The binder covers a mostly helical patch on an archaeal SIS domain-containing protein. Methionine, valine and isoleucine side chains lie there among polar groups, arginines and a lysine, with a histidine-bearing loop alongside.

Target sequence: MEEAEKHIIERITQTLEASDVKERDQFMDTILATDKIFIYGVGRSGLVAKSFAIRLVQLGLKVFFIGETVTPIVEPNDLVIIISNTGQTMSAVQTANIVRRVGATVVAITSRDHSKLAHAASVVIHLQTGTADEDSELAPLGTVFEDSTQIFLDGIVSNLAKKMGASESKMRARHSIWV

Starting binder, a 94-residue minibinder: GIRLVDAEKVEAFIRDRYADIKILEIFPFEVPGQDYLYVDVYIKDDDGDFLTAIDLALNVALSQEAAYAVVEQAFEKLIAQGFTEDVEIIADPQ

Structure prediction before any mutation:
Amino acid sequence: MEEAEKHIIERITQTLEASDVKERDQFMDTILATDKIFIYGVGRSGLVAKSFAIRLVQLGLKVFFIGETVTPIVEPNDLVIIISNTGQTMSAVQTANIVRRVGATVVAITSRDHSKLAHAASVVIHLQTGTADEDSELAPLGTVFEDSTQIFLDGIVSNLAKKMGASESKMRARHSIWV
Amino acid sequence: GIRLVDAEKVEAFIRDRYADIKILEIFPFEVPGQDYLYVDVYIKDDDGDFLTAIDLALNVALSQEAAYAVVEQAFEKLIAQGFTEDVEIIADPQ
């Protein structure tokens, strides 16, 4: 295994082991109970968000990405999932503030428990990435956060599939021909 | 109810009085079925970094002068604490 790959995998493992996400069951229950699910993030967090959205569509859920050209109105029975490493991204905070005023549920996924986004959210999924000296060379910027979030959300998909009685073949049948 | 609060006037009032202190981004919006004008103000330092926010819910039946007074109250709170914590005010007629 290459040095950077080994470092990133070790950092993801440490992050997910340190992150006792007590809100995991609440997050999944909320996903299953809502009408429309909206997902948002900026940069690489937005790409992770879109990756998750594809799997939720494959599970048969009604999913939209905020900021795309065809996005319905957020309503009080809806869920908005916002991914932001620092929780200080202005557009993420603004989105959360609008959603909470609408009366919809905000779930934030972030590496910081004390941030503007975390304070605006109904539920916070705190992925405790911390820092390591080698990160600046081997896993720069938000790499550990983004990769940990990807794996955490893939785990959520697996657990949702079990709860919903979904199979790989059922998910494949819902695969969009455009992605 | 009578709608007395004007969003454009509230935004102009904020810019005229407070834009010299910090960099401001002002977002008035409404939610259908609610009697509030929401005015979110995002406050940045000289480098453009996000510091803090004011979140106002102004009942549309407030007088325009009462709406201005709520804006002043929110900024006075922020100035007094040095722009470290968010300020949220929900304002209804007396």

All structures and binding outcomes here were computed, not measured. Each variant was built on the best design so far, called the parent.

## Variant 1: Asp86

Aspartate 86 to alanine removed a binder loop's salt bridge to target Lys116. The variant showed far better predicted binding and became the parent.

Ala86 only grazed target His119, but binder Tyr42 now rested against target Lys116, and binder Phe50 gained packing and a backbone hydrogen bond with target His114. Binder Glu88 lost its salt bridge to target Arg101. The benefit probably came from the surrounding interface resettling.

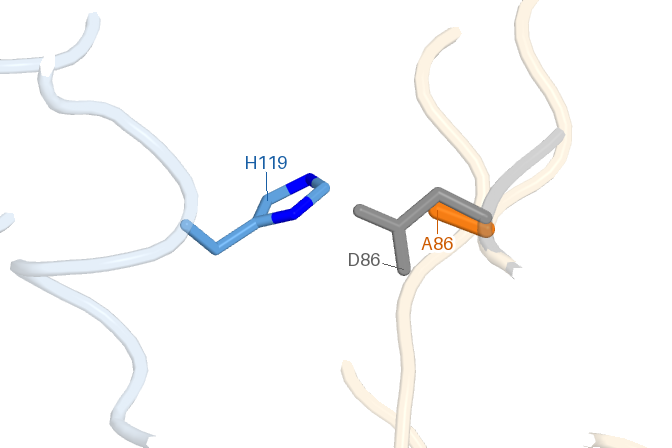
Aspartate 86 to alanine near target His119, with the old binder laid onto the new pose (old side chain gray, new orange, target blue). Throughout, dashed lines are the polar contacts of just the one model drawn; the text counts only contacts that most of the models share.

## Variant 2: Leu24

Leucine 24 to aspartate changed a first-strand residue that lay against target Lys116. Introducing it increased predicted affinity, and it was carried forward. Asp24 formed a salt bridge with that lysine, taking over from binder Glu25, so this position may be better placed to meet the positive charge.

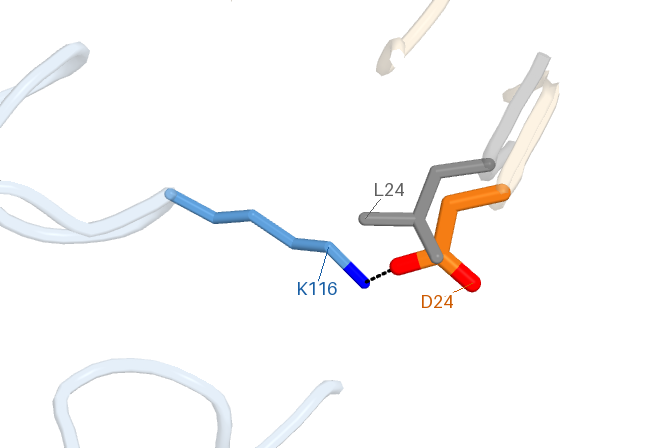
Leucine 24 to aspartate beside target Lys116.

## Variant 3: Asp55

Aspartate 55 to glutamine, on the third strand, replaced a residue salt-bridged to target Arg100 and hydrogen-bonded to target His119. The modelled interaction lost strength against the parent.

Gln55 hydrogen-bonded to target Asn97, Arg100 and His119, while binder Ala53 lost contact with that histidine. Neutral hydrogen bonds apparently could not replace the charge pair.

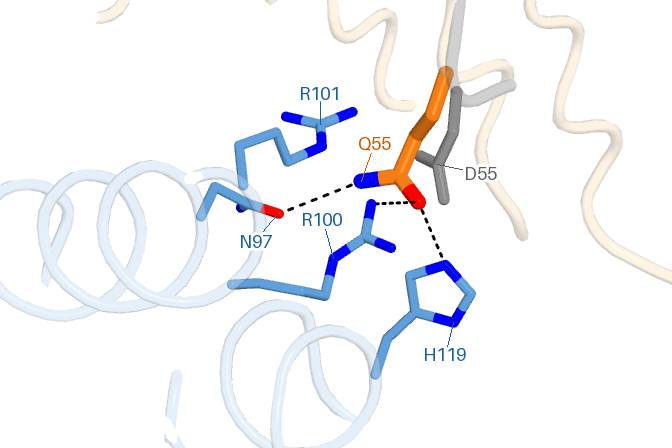
Aspartate 55 to glutamine with target Asn97, Arg100, Arg101 and His119.

## Variant 4: Tyr42 and Leu51

Tyrosine 42 to glutamine came with leucine 51 to tyrosine. Tyr42, on the second strand, touched target Val93 and Lys116 and hydrogen-bonded to Asn97; Leu51's backbone bonded to target His114. In a word, the prediction was worse, and by a lot.

Position 51 kept its bond, but Gln42 touched only the lysine. Losing the ring is a plausible cause, though neither mutation was tested alone.

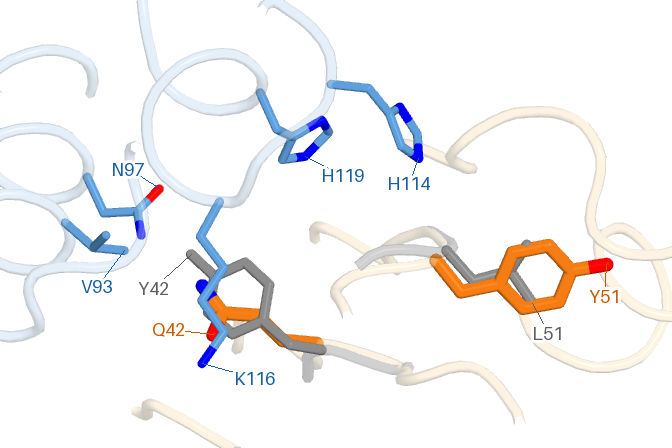
Tyrosine 42 to glutamine and leucine 51 to tyrosine with target Val93, Asn97, His114 and Lys116.

## Variant 5: Phe50 and Leu56

Phenylalanine 50 to leucine was paired with leucine 56 to aspartate. Phe50, in a loop, nestled against target His114, Ser115, Lys116 and His119, while Leu56 had no lasting contact. With both made, binding was expected to be far poorer.

Leu50 retained only Ser115, Asp56 brushed target Arg101, and binder Leu51 lost its backbone bond. Leucine may cover this surface poorly, although the new charge could also have hurt.

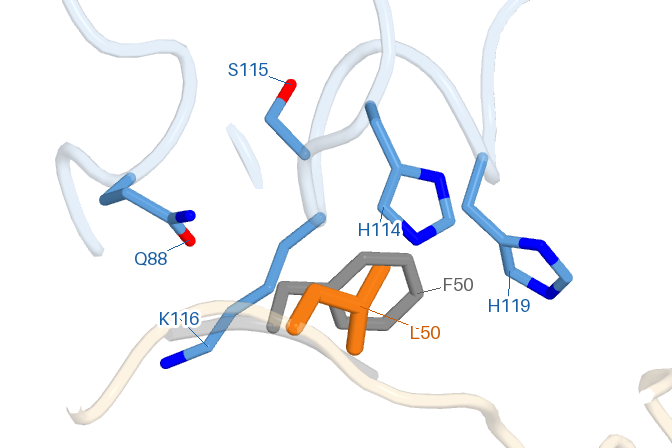
Phenylalanine 50 to leucine with target His114, Ser115, Lys116 and His119.

## Variant 6: Glu25

Glutamate 25 to arginine reversed a first-strand charge resting on target Met90. When it was introduced, the predicted complex was much weaker. Arg25 still touched the methionine, so the contacts don't explain the drop, though repulsion from nearby target Lys116 is possible.

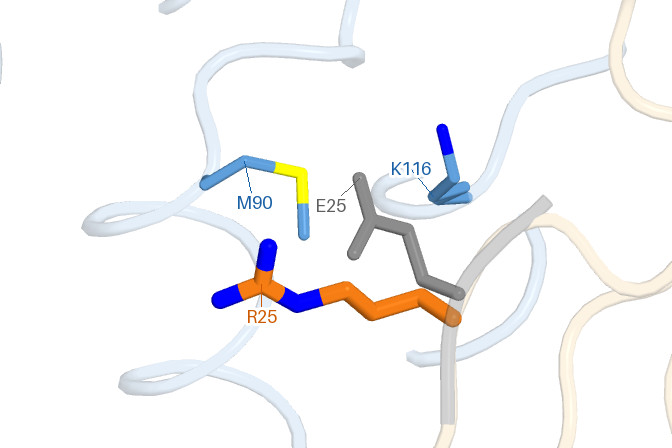
Glutamate 25 to arginine with target Met90 and Lys116.

## Variant 7: Phe50 and Asp55

Phenylalanine 50 to leucine and aspartate 55 to glycine changed the ring beside target His114 and the acid paired with target Arg100. This variant showed far poorer predicted binding.

Leu50 kept some contacts but lost target His119, Gly55 made no salt bridge, and binder Leu51's backbone bond disappeared. Binder Glu88 picked up Arg100, apparently without making up for the combined losses.

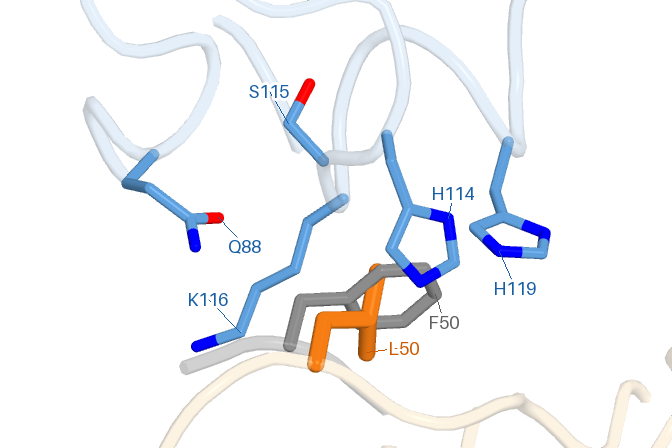
Phenylalanine 50 to leucine near target His114, Ser115, Lys116 and His119.

## Variant 8: Tyr42 and Phe50

Tyrosine 42 to phenylalanine removed the hydroxyl by target Asn97, and phenylalanine 50 to aspartate replaced the ring lying along target His114 to Lys116. The computed interaction fell far below the parent's in strength.

Phe42 kept its packing without the hydrogen bond. Asp50 gained a salt bridge to target Lys116 and a hydrogen bond to target Gln88, but left both histidines, and binder Leu51 lost its backbone bond. The new polar contacts seemingly could not offset what the pair removed.

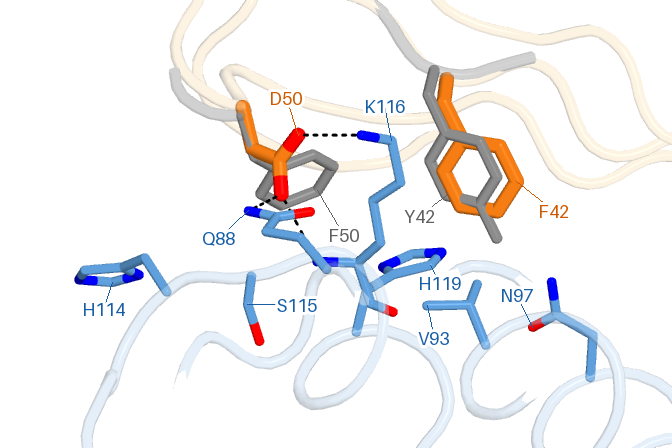
Tyrosine 42 to phenylalanine and phenylalanine 50 to aspartate with target Gln88, Asn97, His114 and Lys116.

## Variant 9: Asp55

Aspartate 55 to tryptophan swapped target Arg100's partner for a bulky ring. The one-word forecast was worse. Trp55 leaned on target His119, which binder Ala53 no longer touched. Binder Glu88 paired with Arg100, but the missing charge at 55 probably mattered more.

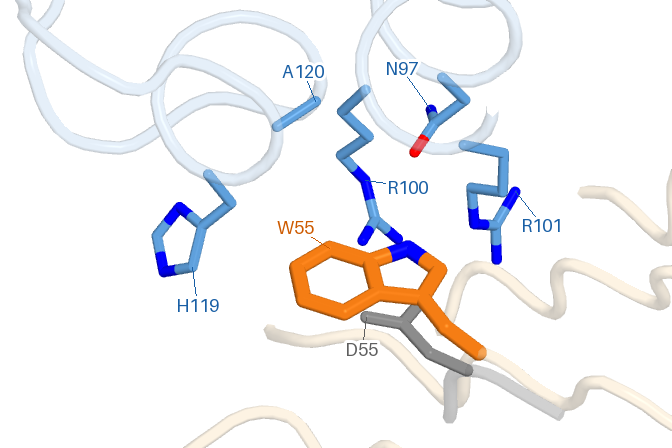
Aspartate 55 to tryptophan with target Arg100 and His119.

## Variant 10: Gln81

Glutamine 81 to serine altered a second-helix residue with no stable target contact. Binding was predicted to be comparable, and the parent stayed. Serine made no lasting contact either, which likely explains the indifference.

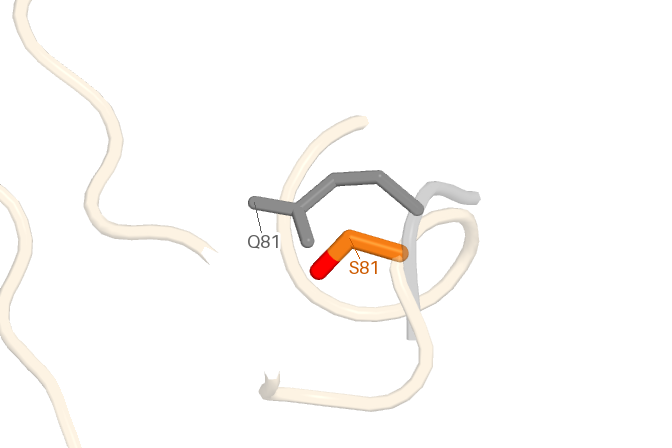
Glutamine 81 to serine, with no target residue close enough to draw.

## Variant 11: Asp55

Aspartate 55 to phenylalanine replaced the acid linking target Arg100 and His119. With it introduced, the modelled complex was weaker. Phe55 lay against the histidine, but binder Phe50 and Leu51 lost their backbone bonds to target His114. Packing again seemed a poor trade for charge.

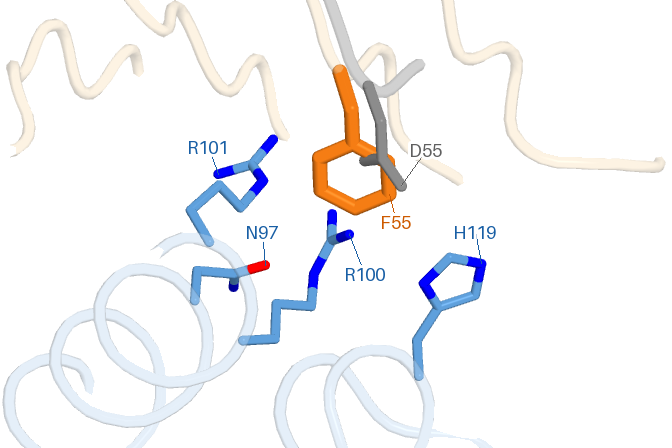
Aspartate 55 to phenylalanine with target Arg100 and His119.

## Variant 12: Asp40 and Val71

Aspartate 40 to asparagine came with valine 71 to isoleucine. Asp40, on the second strand, formed a salt bridge with target Arg101; Val71, in the second helix, had no regular target partner. The variant showed better predicted binding, and both mutations joined the parent.

Asn40 hydrogen-bonded to target Asn97, and binder Glu88 gained salt bridges to target Arg100 and Arg101. That exchange of partners may explain the gain, although Ile71, still off the interface, could have helped within the fold.

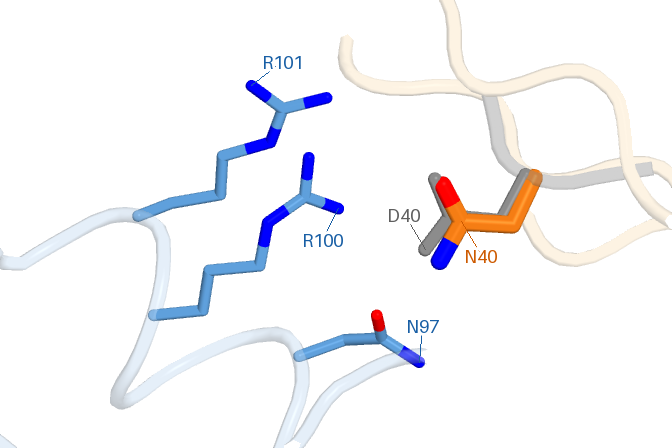
Aspartate 40 to asparagine with target Asn97, Arg100 and Arg101.

## Variant 13: Asp55

Aspartate 55 to glutamine returned in the new parent, where Asp55 still engaged target Arg100 and His119. Introducing it decreased predicted affinity. Gln55 kept only a hydrogen bond to the histidine, suggesting that the acid was useful even with binder Glu88 also holding Arg100.

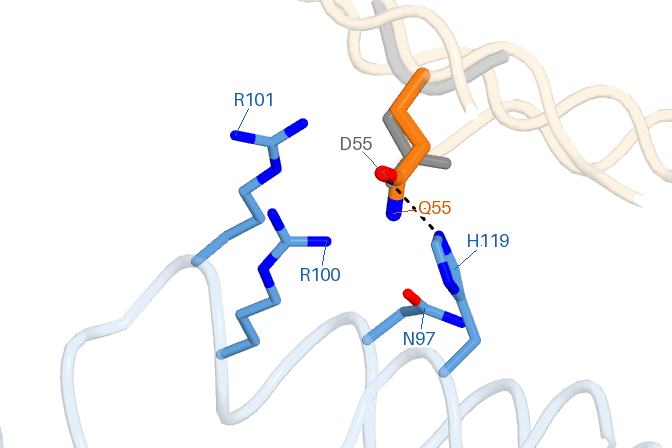
Aspartate 55 to glutamine near target Arg100 and His119.

## Variant 14: Leu4

Leucine 4 to tyrosine changed a loop residue lacking any persistent target contact. The modelled interaction kept about the parent's strength, and the mutation was not retained. Tyr4 also stayed off the interface, presumably leaving its ring little to contribute.

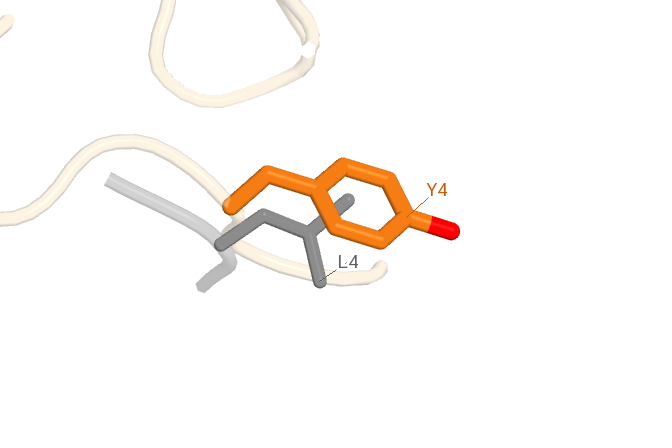
Leucine 4 to tyrosine, with no target residue within drawing range.

## Variant 15: Phe29 and Tyr38

Phenylalanine 29 to aspartate and tyrosine 38 to aspartate replaced rings on the first and second strands. Both lay against target Arg101, and Phe29 also covered target Asn97 and Ile98. Summed up briefly, the prediction was far worse.

The variant could not be placed reliably, so its contacts are unknown. Acids might look attractive near arginine, but the rings probably supplied nonpolar packing that short, charged side chains cannot.

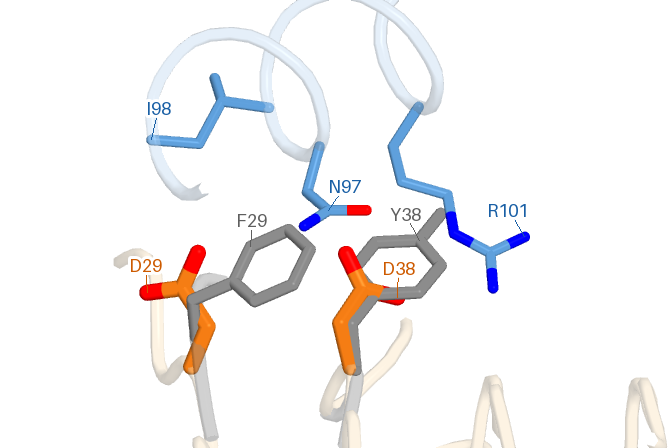
Phenylalanine 29 and tyrosine 38 to aspartate, laid onto the parent's pose, with target Asn97, Ile98 and Arg101.

## Variant 16: Leu51

Leucine 51 to glutamate changed the third-strand residue whose backbone bonded to target His114. Binding was expected to be comparable, and the parent stood. The bond survived, as seems reasonable for a contact that doesn't use the side chain.

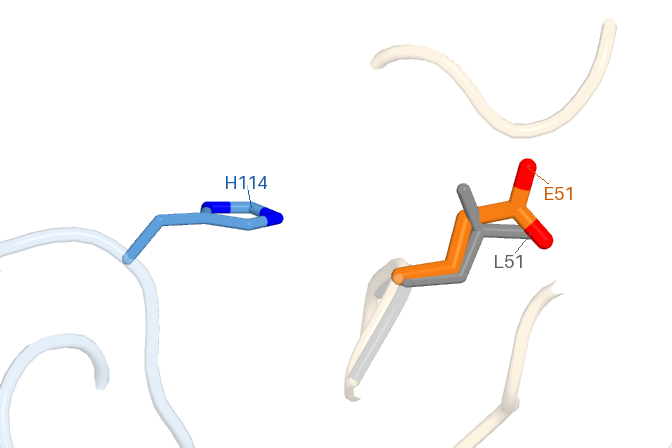
Leucine 51 to glutamate beside target His114.

## Variant 17: Phe50

Phenylalanine 50 to tyrosine added a hydroxyl to the ring touching target His114, Ser115, Lys116 and His119. When it was introduced, the predicted complex was little different, and phenylalanine stayed. Tyr50 lost its backbone bond and the His119 contact but kept the remaining packing, which may be what counts most here.

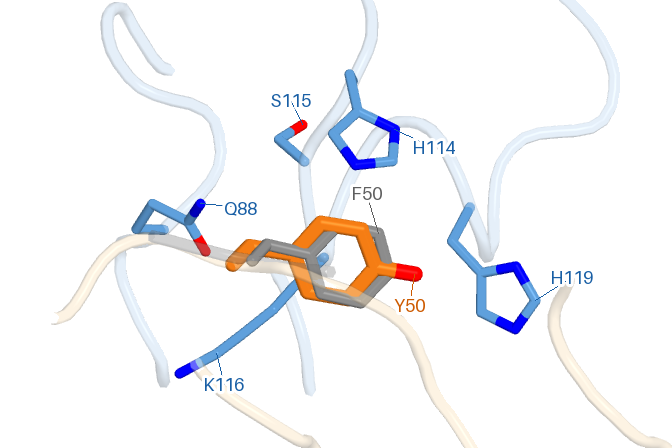
Phenylalanine 50 to tyrosine with target His114, Ser115, Lys116 and His119.

## Variant 18: Asp24

Aspartate 24 to isoleucine replaced the acid paired with target Lys116. Introducing it lowered predicted affinity. Ile24 scarcely reached the lysine; together with the earlier leucine, this suggests that the position prefers negative charge to hydrophobic bulk.

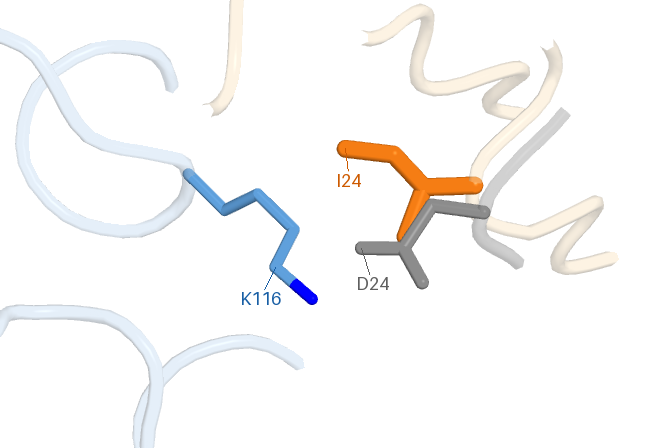
Aspartate 24 to isoleucine beside target Lys116.

## What this target wants

The best design was variant 12, predicted to bind far better than the start. It carried aspartate 86 to alanine, leucine 24 to aspartate, aspartate 40 to asparagine and valine 71 to isoleucine.

Final sequence: GIRLVDAEKVEAFIRDRYADIKIDEIFPFEVPGQDYLYVNVYIKDDDGDFLTAIDLALNVALSQEAAYAVIEQAFEKLIAQGFTEAVEIIADPQ

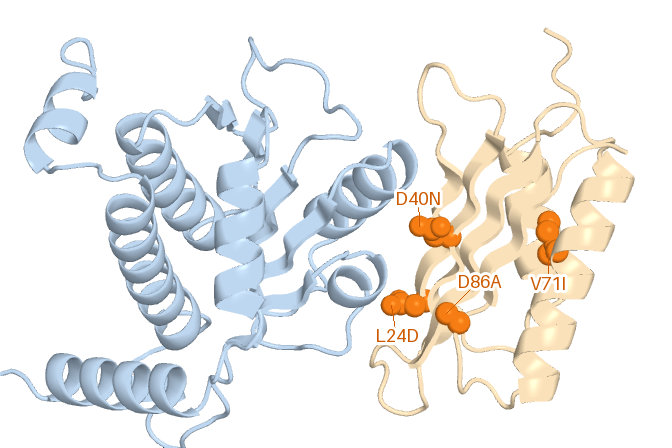
The final complex, with the target pale blue, the binder pale orange and side chains that differ from the start as orange spheres.

The predictions favored well-placed acids: binder Asp24 facing target Lys116, Asp55 facing target Arg100, and Glu88 reaching target Arg100 and Arg101. Yet a salt bridge was not always an asset, since alanine did far better than aspartate at binder position 86.

They also favored aromatic cover. Binder Phe27 lay on target Met90 and Gln94, Phe29 and Tyr38 around target Arg101, Tyr42 on target Val93 and Lys116, and phenylalanine or tyrosine at 50 along the target's His114 loop. Hydrogen bonds completed the interface, including those from binder Asn40 and Tyr42 to target Asn97, and from binder Leu51's backbone to target His114.

The predictions argued against arginine at binder position 25, an uncharged residue at 55, and trading interface rings for smaller side chains, though the evidence on the rings came only from paired mutations.